Nanobody mutations against the translation initiation inhibitor YciH

The nanobody covered a mixed hydrophobic and polar surface of YciH, a stress response translation initiation inhibitor from a Thermoproteota archaeon. All structures and binding effects described here were computed, and none were measured.

Target sequence: MGGEFLNSGSEEDIFSIGEILESLDKEQRKIKIRSEKRKFGKDVTVIEGISEESAPEITKHLKSKLACGGTYKNGRIELQGAHKLAVKQILQSLGYPEENIILVD

Starting nanobody: DVQLVESGGGLVQPGGSLRLSCAASESISIYLYMAWYRQGPGEQRELVAVIVNNGRTYYADSVKGRFTISRDNAKNMVYLLMSNLRPEDTAVYYCNRLRGTPWGQGTQVTVSS

Backbone model:
Amino acid sequence: MGGEFLNSGSEEDIFSIGEILESLDKEQRKIKIRSEKRKFGKDVTVIEGISEESAPEITKHLKSKLACGGTYKNGRIELQGAHKLAVKQILQSLGYPEENIILVD
Amino acid sequence: DVQLVESGGGLVQPGGSLRLSCAASESISIYLYMAWYRQGPGEQRELVAVIVNNGRTYYADSVKGRFTISRDNAKNMVYLLMSNLRPEDTAVYYCNRLRGTPWGQGTQVTVSS
């Protein structure tokens, strides 16, 4: 039997929900974080791949954690400033697997 | 960290139903996964159900078709609706972020004739 490897901290032959969670992480859409230059050389951090349902609250969370302006529109979160690495770290703290977070130049 | 308080457990006969609630101290919609776990007497805590922040749900085989995880983001609540309960469902039930700490007190579910 073995339980889920995530539940016990043990890696015994994990079945059922543990195997589902591995598949789940692989099935999650990739989150893409890019830096963009806007008018007058202003830096903007753009995040794509966050679900529509969670994106408004995640935008609020990011703005609070980074003390910056931002909005969610047209399927993406836009934050004032250059925050690419910080956004990656915050998303990981929310449960997004590192392998699903892509930093784009 | 978010504080989580489980409730809704109790004594129920086999075949009965219960709805467990998990009240969060702050927004839970930002976390990618929320989950219910359970721990039976002398056993390790095991994952029972997962809800993704996009609404998808996943279940351990032992409860599939009988349990339903859901959430109400406006109230910061996660629920576990348990139907057709069996004696082997007897456990303390916990909610948490997936892979999260710390754990709440849990809520006891006892299925006994």

Numbering is sequential along each chain, rather than following an antibody scheme. One target helix presented I17, L21 and L24 alongside acidic D25 and E27. Another contributed S54, E57, I58 and H61, and the stretch from L94 to Y96 completed the site. Each variant was made from the baseline, the best design up to that point, and compared with it.

1. Carrying V52H and Y58A, the binder was predicted to be severely impaired in binding. In CDR2, V52 had grazed target Q28, while Y58 had rested against target L24. Alanine removed that aromatic cover and histidine added polar bulk, but no reliable complex emerged to show which mattered.

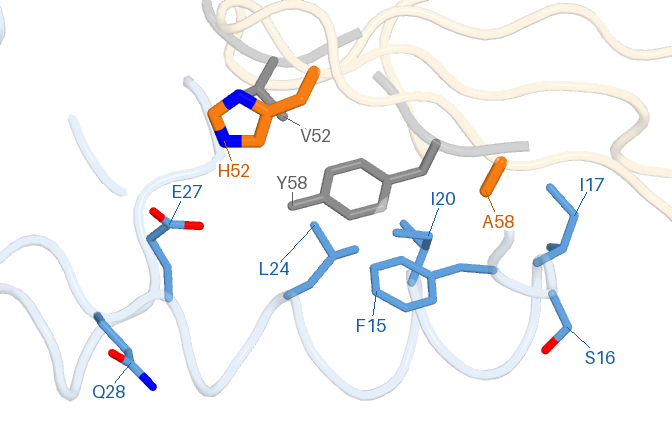
Binder Y58A and V52H near target I20, L24 and Q28, with old side chains gray, new ones orange and target residues blue. The close-ups each come from a single predicted structure, whose polar contacts are dashed; the discussion ignores those that don't recur across predictions.

2. Next to the baseline, the N53L/N54D variant was predicted to bind worse. In CDR2, leucine still packed against target S54 but could not make N53's hydrogen bonds to target S54 and Y96. Position 54 remained peripheral, now placing a negative charge near target E53. Either change could have hurt.

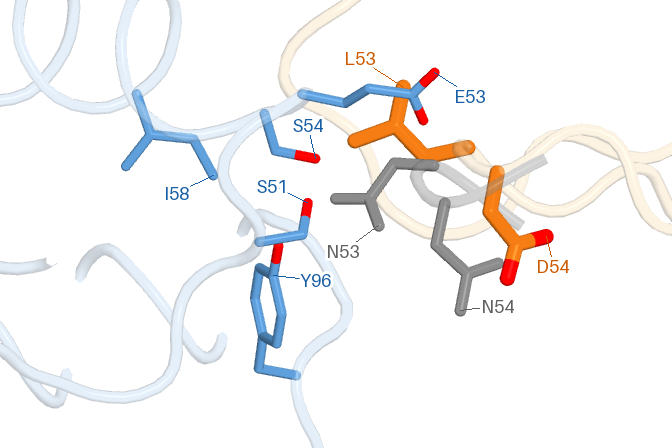
Binder N53L and N54D near target E53, S54 and Y96.

3. The Y31F/L32I variant's predicted engagement with the target faded sharply. In CDR1, Y31 had leaned on target L94, while L32 had formed a backbone hydrogen bond with L94 and packed against target G95 and Y96. Isoleucine's branching near the backbone may have disturbed this pairing, but the variant gave no dependable structure to check.

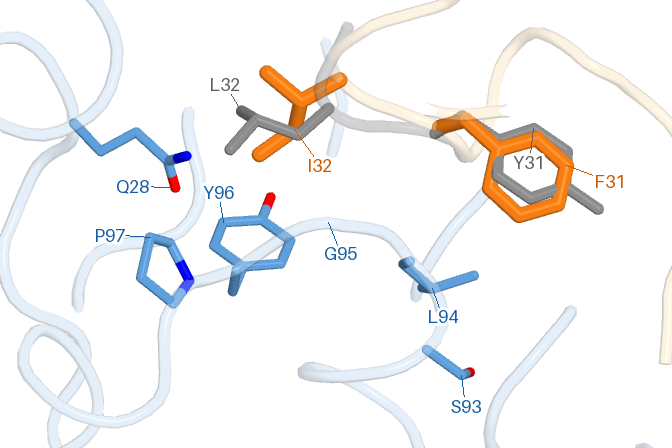
Binder L32I and Y31F near target L94, G95 and Y96.

4. The pair I30L and L98W underperformed the baseline in predicted binding. I30 in CDR1 had nestled among target E57, I58, H61 and L94, and leucine lost L94, suggesting a poorer fit. Tryptophan in CDR3 reached only target L21, as leucine had. Binder S27 gained a hydrogen bond to target E57, while binder N53 lost its packing against target S54.

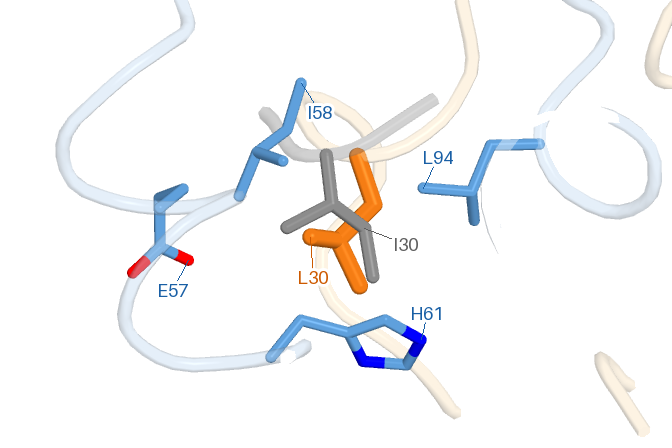
Binder I30L among target E57, I58, H61 and L94.

5. With Y31I and V52M, the binder's predicted binding was impaired. Isoleucine largely gave up the ring's contact with target L94, and methionine, like valine, only brushed target Q28. Binder N53 lost its hydrogen bond to target Y96 and its packing against target S54, which probably outweighed a new hydrogen bond from binder S29 to target E57.

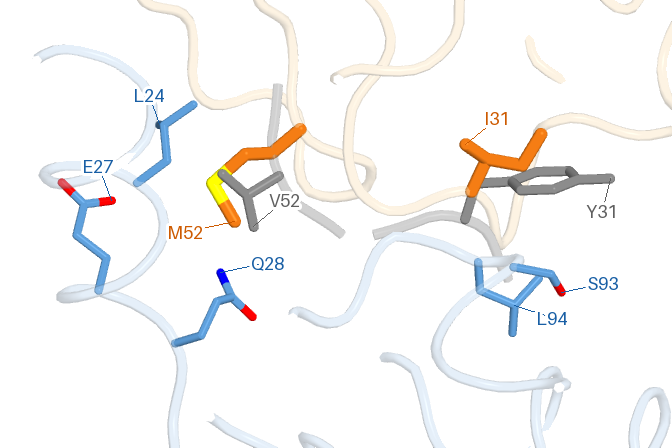
Binder Y31I and V52M near target L94 and Q28.

6. Next to the baseline, the L32R/R99Y variant was expected to bind far worse. R32 kept leucine's contacts, adding a salt bridge to target D25 and a hydrogen bond to target Q28. However, Y99 in CDR3 lost arginine's salt bridge to D25 and found no stable partner, and binder N53 lost its hydrogen bond to target S54. Supplying the positive charge from another position apparently did not compensate.

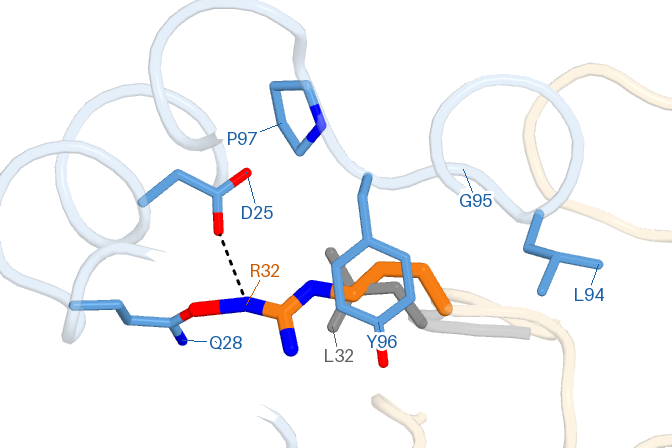
Binder L32R near target D25, Q28 and L94.

7. The S27I/V52I variant's engagement with the target intensified in the prediction. Isoleucine's extra carbon at position 52 turned a glancing touch on target Q28 into packing while retaining valine's branched shape. In CDR1, I27 only skimmed target E57, as serine had. The contacts thus pointed to I52, although neither mutation was tested alone. Both entered the baseline.

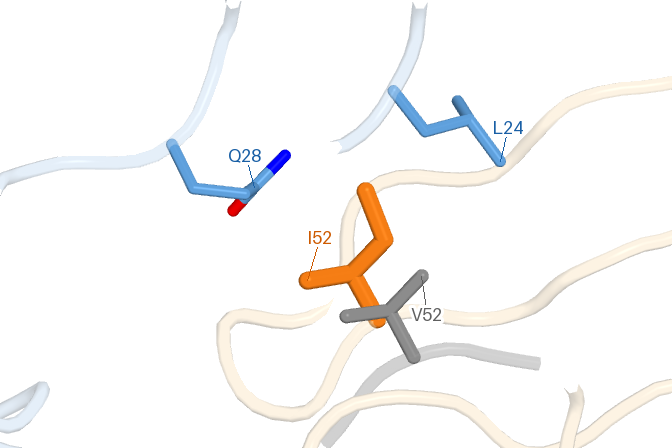
Binder V52I beside target L24 and Q28.

8. The combination of S29H and I52L fell short of the new baseline in predicted binding. Histidine in CDR1 packed against target S54 and E57, which serine had hardly reached, but leucine loosened the contact with target Q28. The binder shifted, and its Y33 lost a hydrogen bond to the backbone of target L24. Side-chain shape may have mattered at 52, since leucine and isoleucine are the same size.

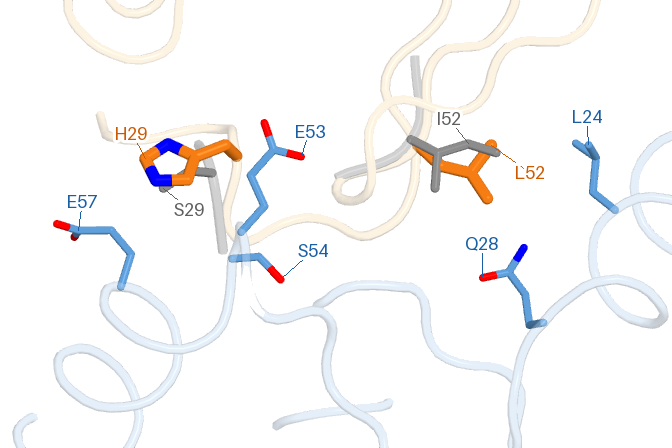
Binder S29H and I52L near target S54, E57, L24 and Q28.

9. Carrying N53Q and Y58V, the binder was impaired in modelled binding. The longer glutamine preserved the hydrogen bonds to target S54 and Y96 but not the packing against S54. Position 58 moved from target I20 and L24 to I17 and I20 as the binder shifted. Despite new packing elsewhere, binder Y33 lost its hydrogen bonds to the backbone of target L24 and D25, a plausible cost.

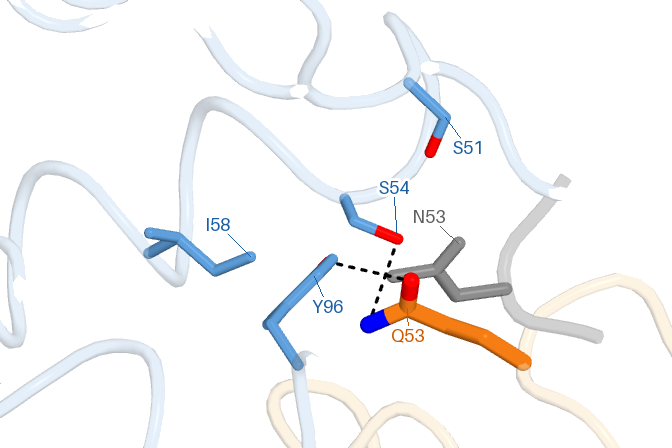
Binder N53Q near target S51, S54 and Y96.

10. Against the baseline, the L32A/R99A variant was computed to bind much worse. A32 retained leucine's contacts, but A99 surrendered both the salt bridge to target D25 and packing against target L21. The binder moved, again breaking Y33's hydrogen bonds to the target backbone. Losing the arginine seemed the likelier cause.

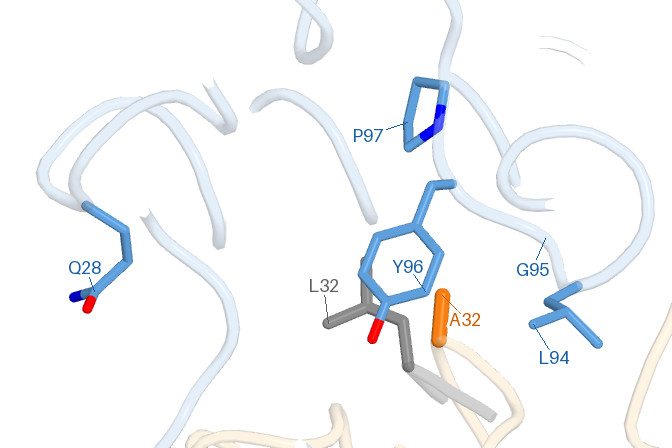
Binder L32A beside target L94, G95 and Y96.

11. The R99Y/T101V variant's predicted engagement dropped steeply. Tyrosine packed against target L21 but could not replace the salt bridge to target D25, and binder Y33 again lost its bonds to the target backbone. Position 101 in CDR3 had no lasting target contact before or after. Every replacement of R99 had now accompanied a large loss, suggesting that its charge mattered.

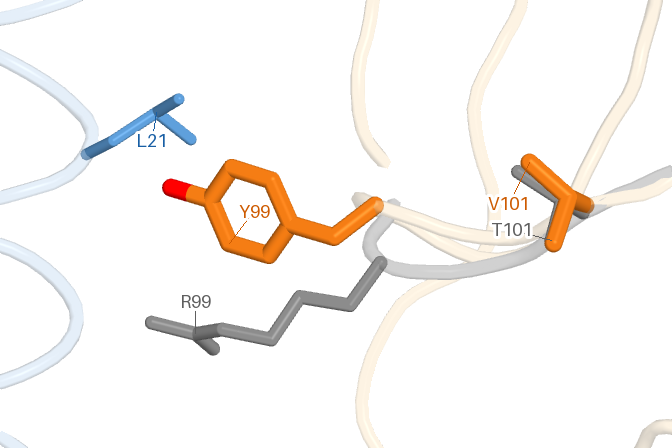
Binder R99Y and T101V with target L21, the old binder laid onto the new pose.

12. Together, S29N and Y31F outperformed the baseline in predicted binding. Asparagine reached farther than serine, hydrogen bonding to the backbone of target E53 and packing against target E57. Phenylalanine kept the ring on target L94, and binder N53 gained a backbone hydrogen bond to target S51. Both mutations were carried forward. This tolerance of Y31F also cast more suspicion on L32I in variant 3.

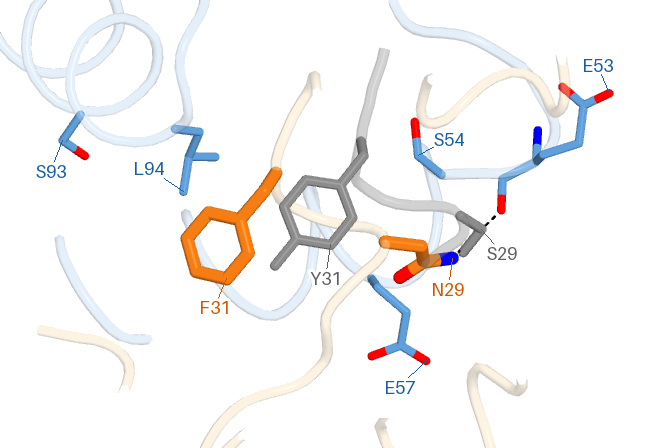
Binder S29N and Y31F near target E53, E57 and L94.

13. Bearing Y59V and L98F, the binder was predicted to bind less well than the updated baseline. Phenylalanine added target L24 to leucine's contact with L21, while position 59 in CDR2 had no persistent target contact in either form. The binder shifted, but the contacts did not explain the decline.

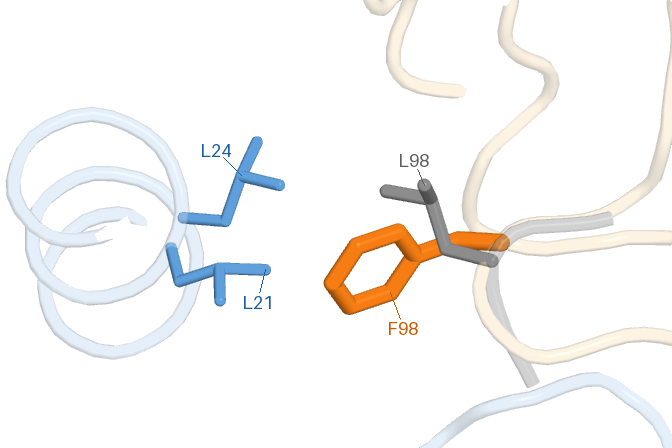
Binder L98F beside target L21 and L24.

14. Next to the baseline, the Y33V/N54L variant was predicted to bind far worse. Y33 in CDR1 had packed against target L21, L24 and Q28 and hydrogen bonded to D25 and its backbone, whereas N54 had made only fleeting contacts. Valine lacks both ring and hydroxyl, making it the likelier culprit, though no trustworthy complex was obtained.

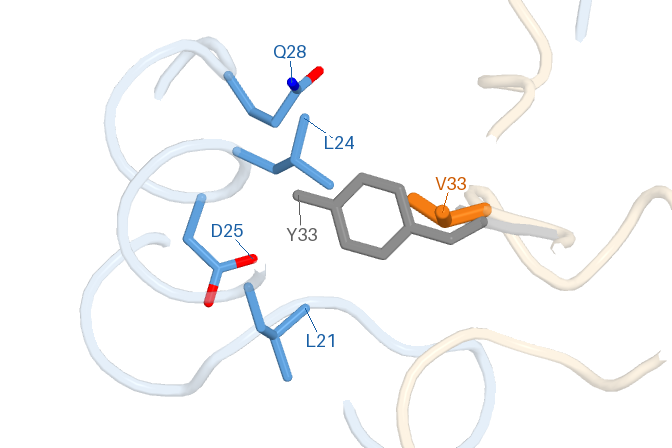
Binder Y33V near target L21, L24, D25 and Q28, the variant laid onto the earlier design's pose.

15. The F31Y/R56Q variant's engagement likely remained about steady in the prediction. Either ring packed against target L94. Glutamine in CDR2 gave up R56's salt bridge to target E27, so that bridge appeared dispensable, unless the two mutations offset each other. The baseline was retained.

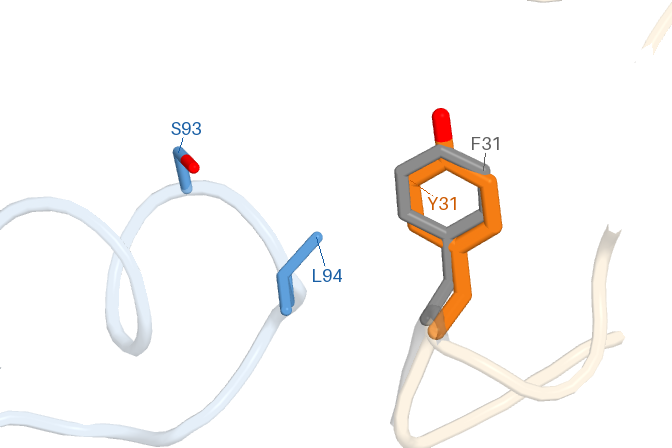
Binder F31Y beside target S93 and L94.

16. The N54R/R97L pair greatly underperformed the baseline in predicted binding. R54 gained packing and a backbone hydrogen bond with target E53, but leucine in CDR3 lost R97's hydrogen bond to the backbone of target S93. The binder shifted, its Y33 and I52 came away from target Q28, and its N53 lost the bond to target S51. These losses presumably outweighed the gains.

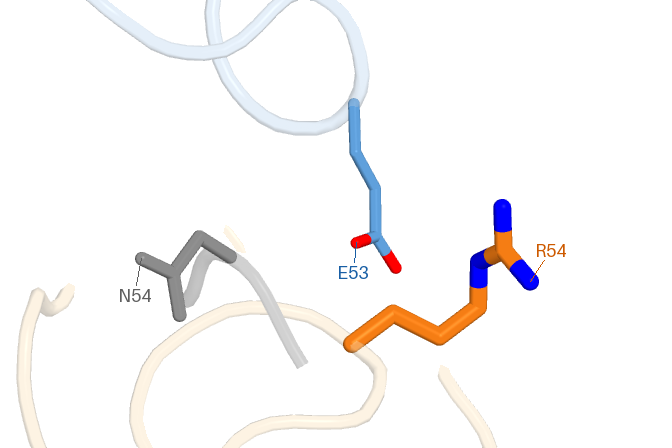
Binder N54R beside target E53, the old binder laid onto the new pose.

The best design was variant 12, combining S27I, S29N, Y31F and V52I. It was predicted to bind far better than the starting nanobody, with a confidently modelled interface.

Final nanobody: DVQLVESGGGLVQPGGSLRLSCAASEIINIFLYMAWYRQGPGEQRELVAVIINNGRTYYADSVKGRFTISRDNAKNMVYLLMSNLRPEDTAVYYCNRLRGTPWGQGTQVTVSS

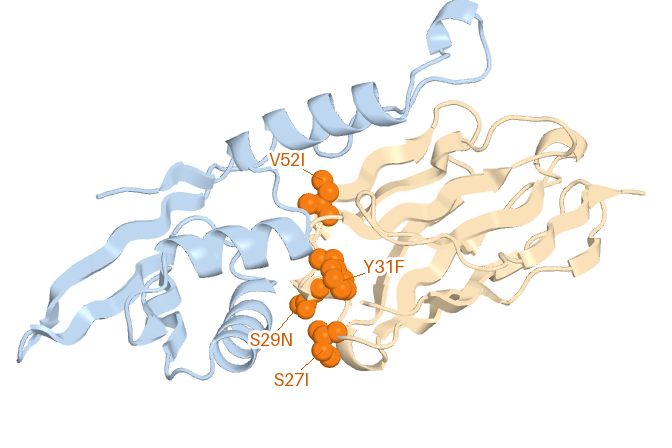
The final complex, with the target pale blue, the binder pale orange and side chains that differ from the start as orange spheres.

Because mutations came in pairs, the preferences at single positions remain inferences. The predictions favored a binder whose CDR1 carried much of the interface: isoleucine at 30 among target E57, I58, H61 and L94, an aromatic ring at 31 on L94, leucine at 32 pairing with L94's backbone, and tyrosine at 33 against target L21, L24 and D25. In CDR3, they favored arginine at 99 for target D25, arginine at 97 for the backbone of target S93, and leucine at 98 on target L21. Asparagines at 29 and 53 suited the polar patch around target E53 and S54, while isoleucine at 52 fitted target Q28 and tyrosine at 58 covered target L24. The predictions argued against removing R99, shrinking Y33 or Y58, enlarging L98, or accepting new contacts that displaced the existing hydrogen bonds.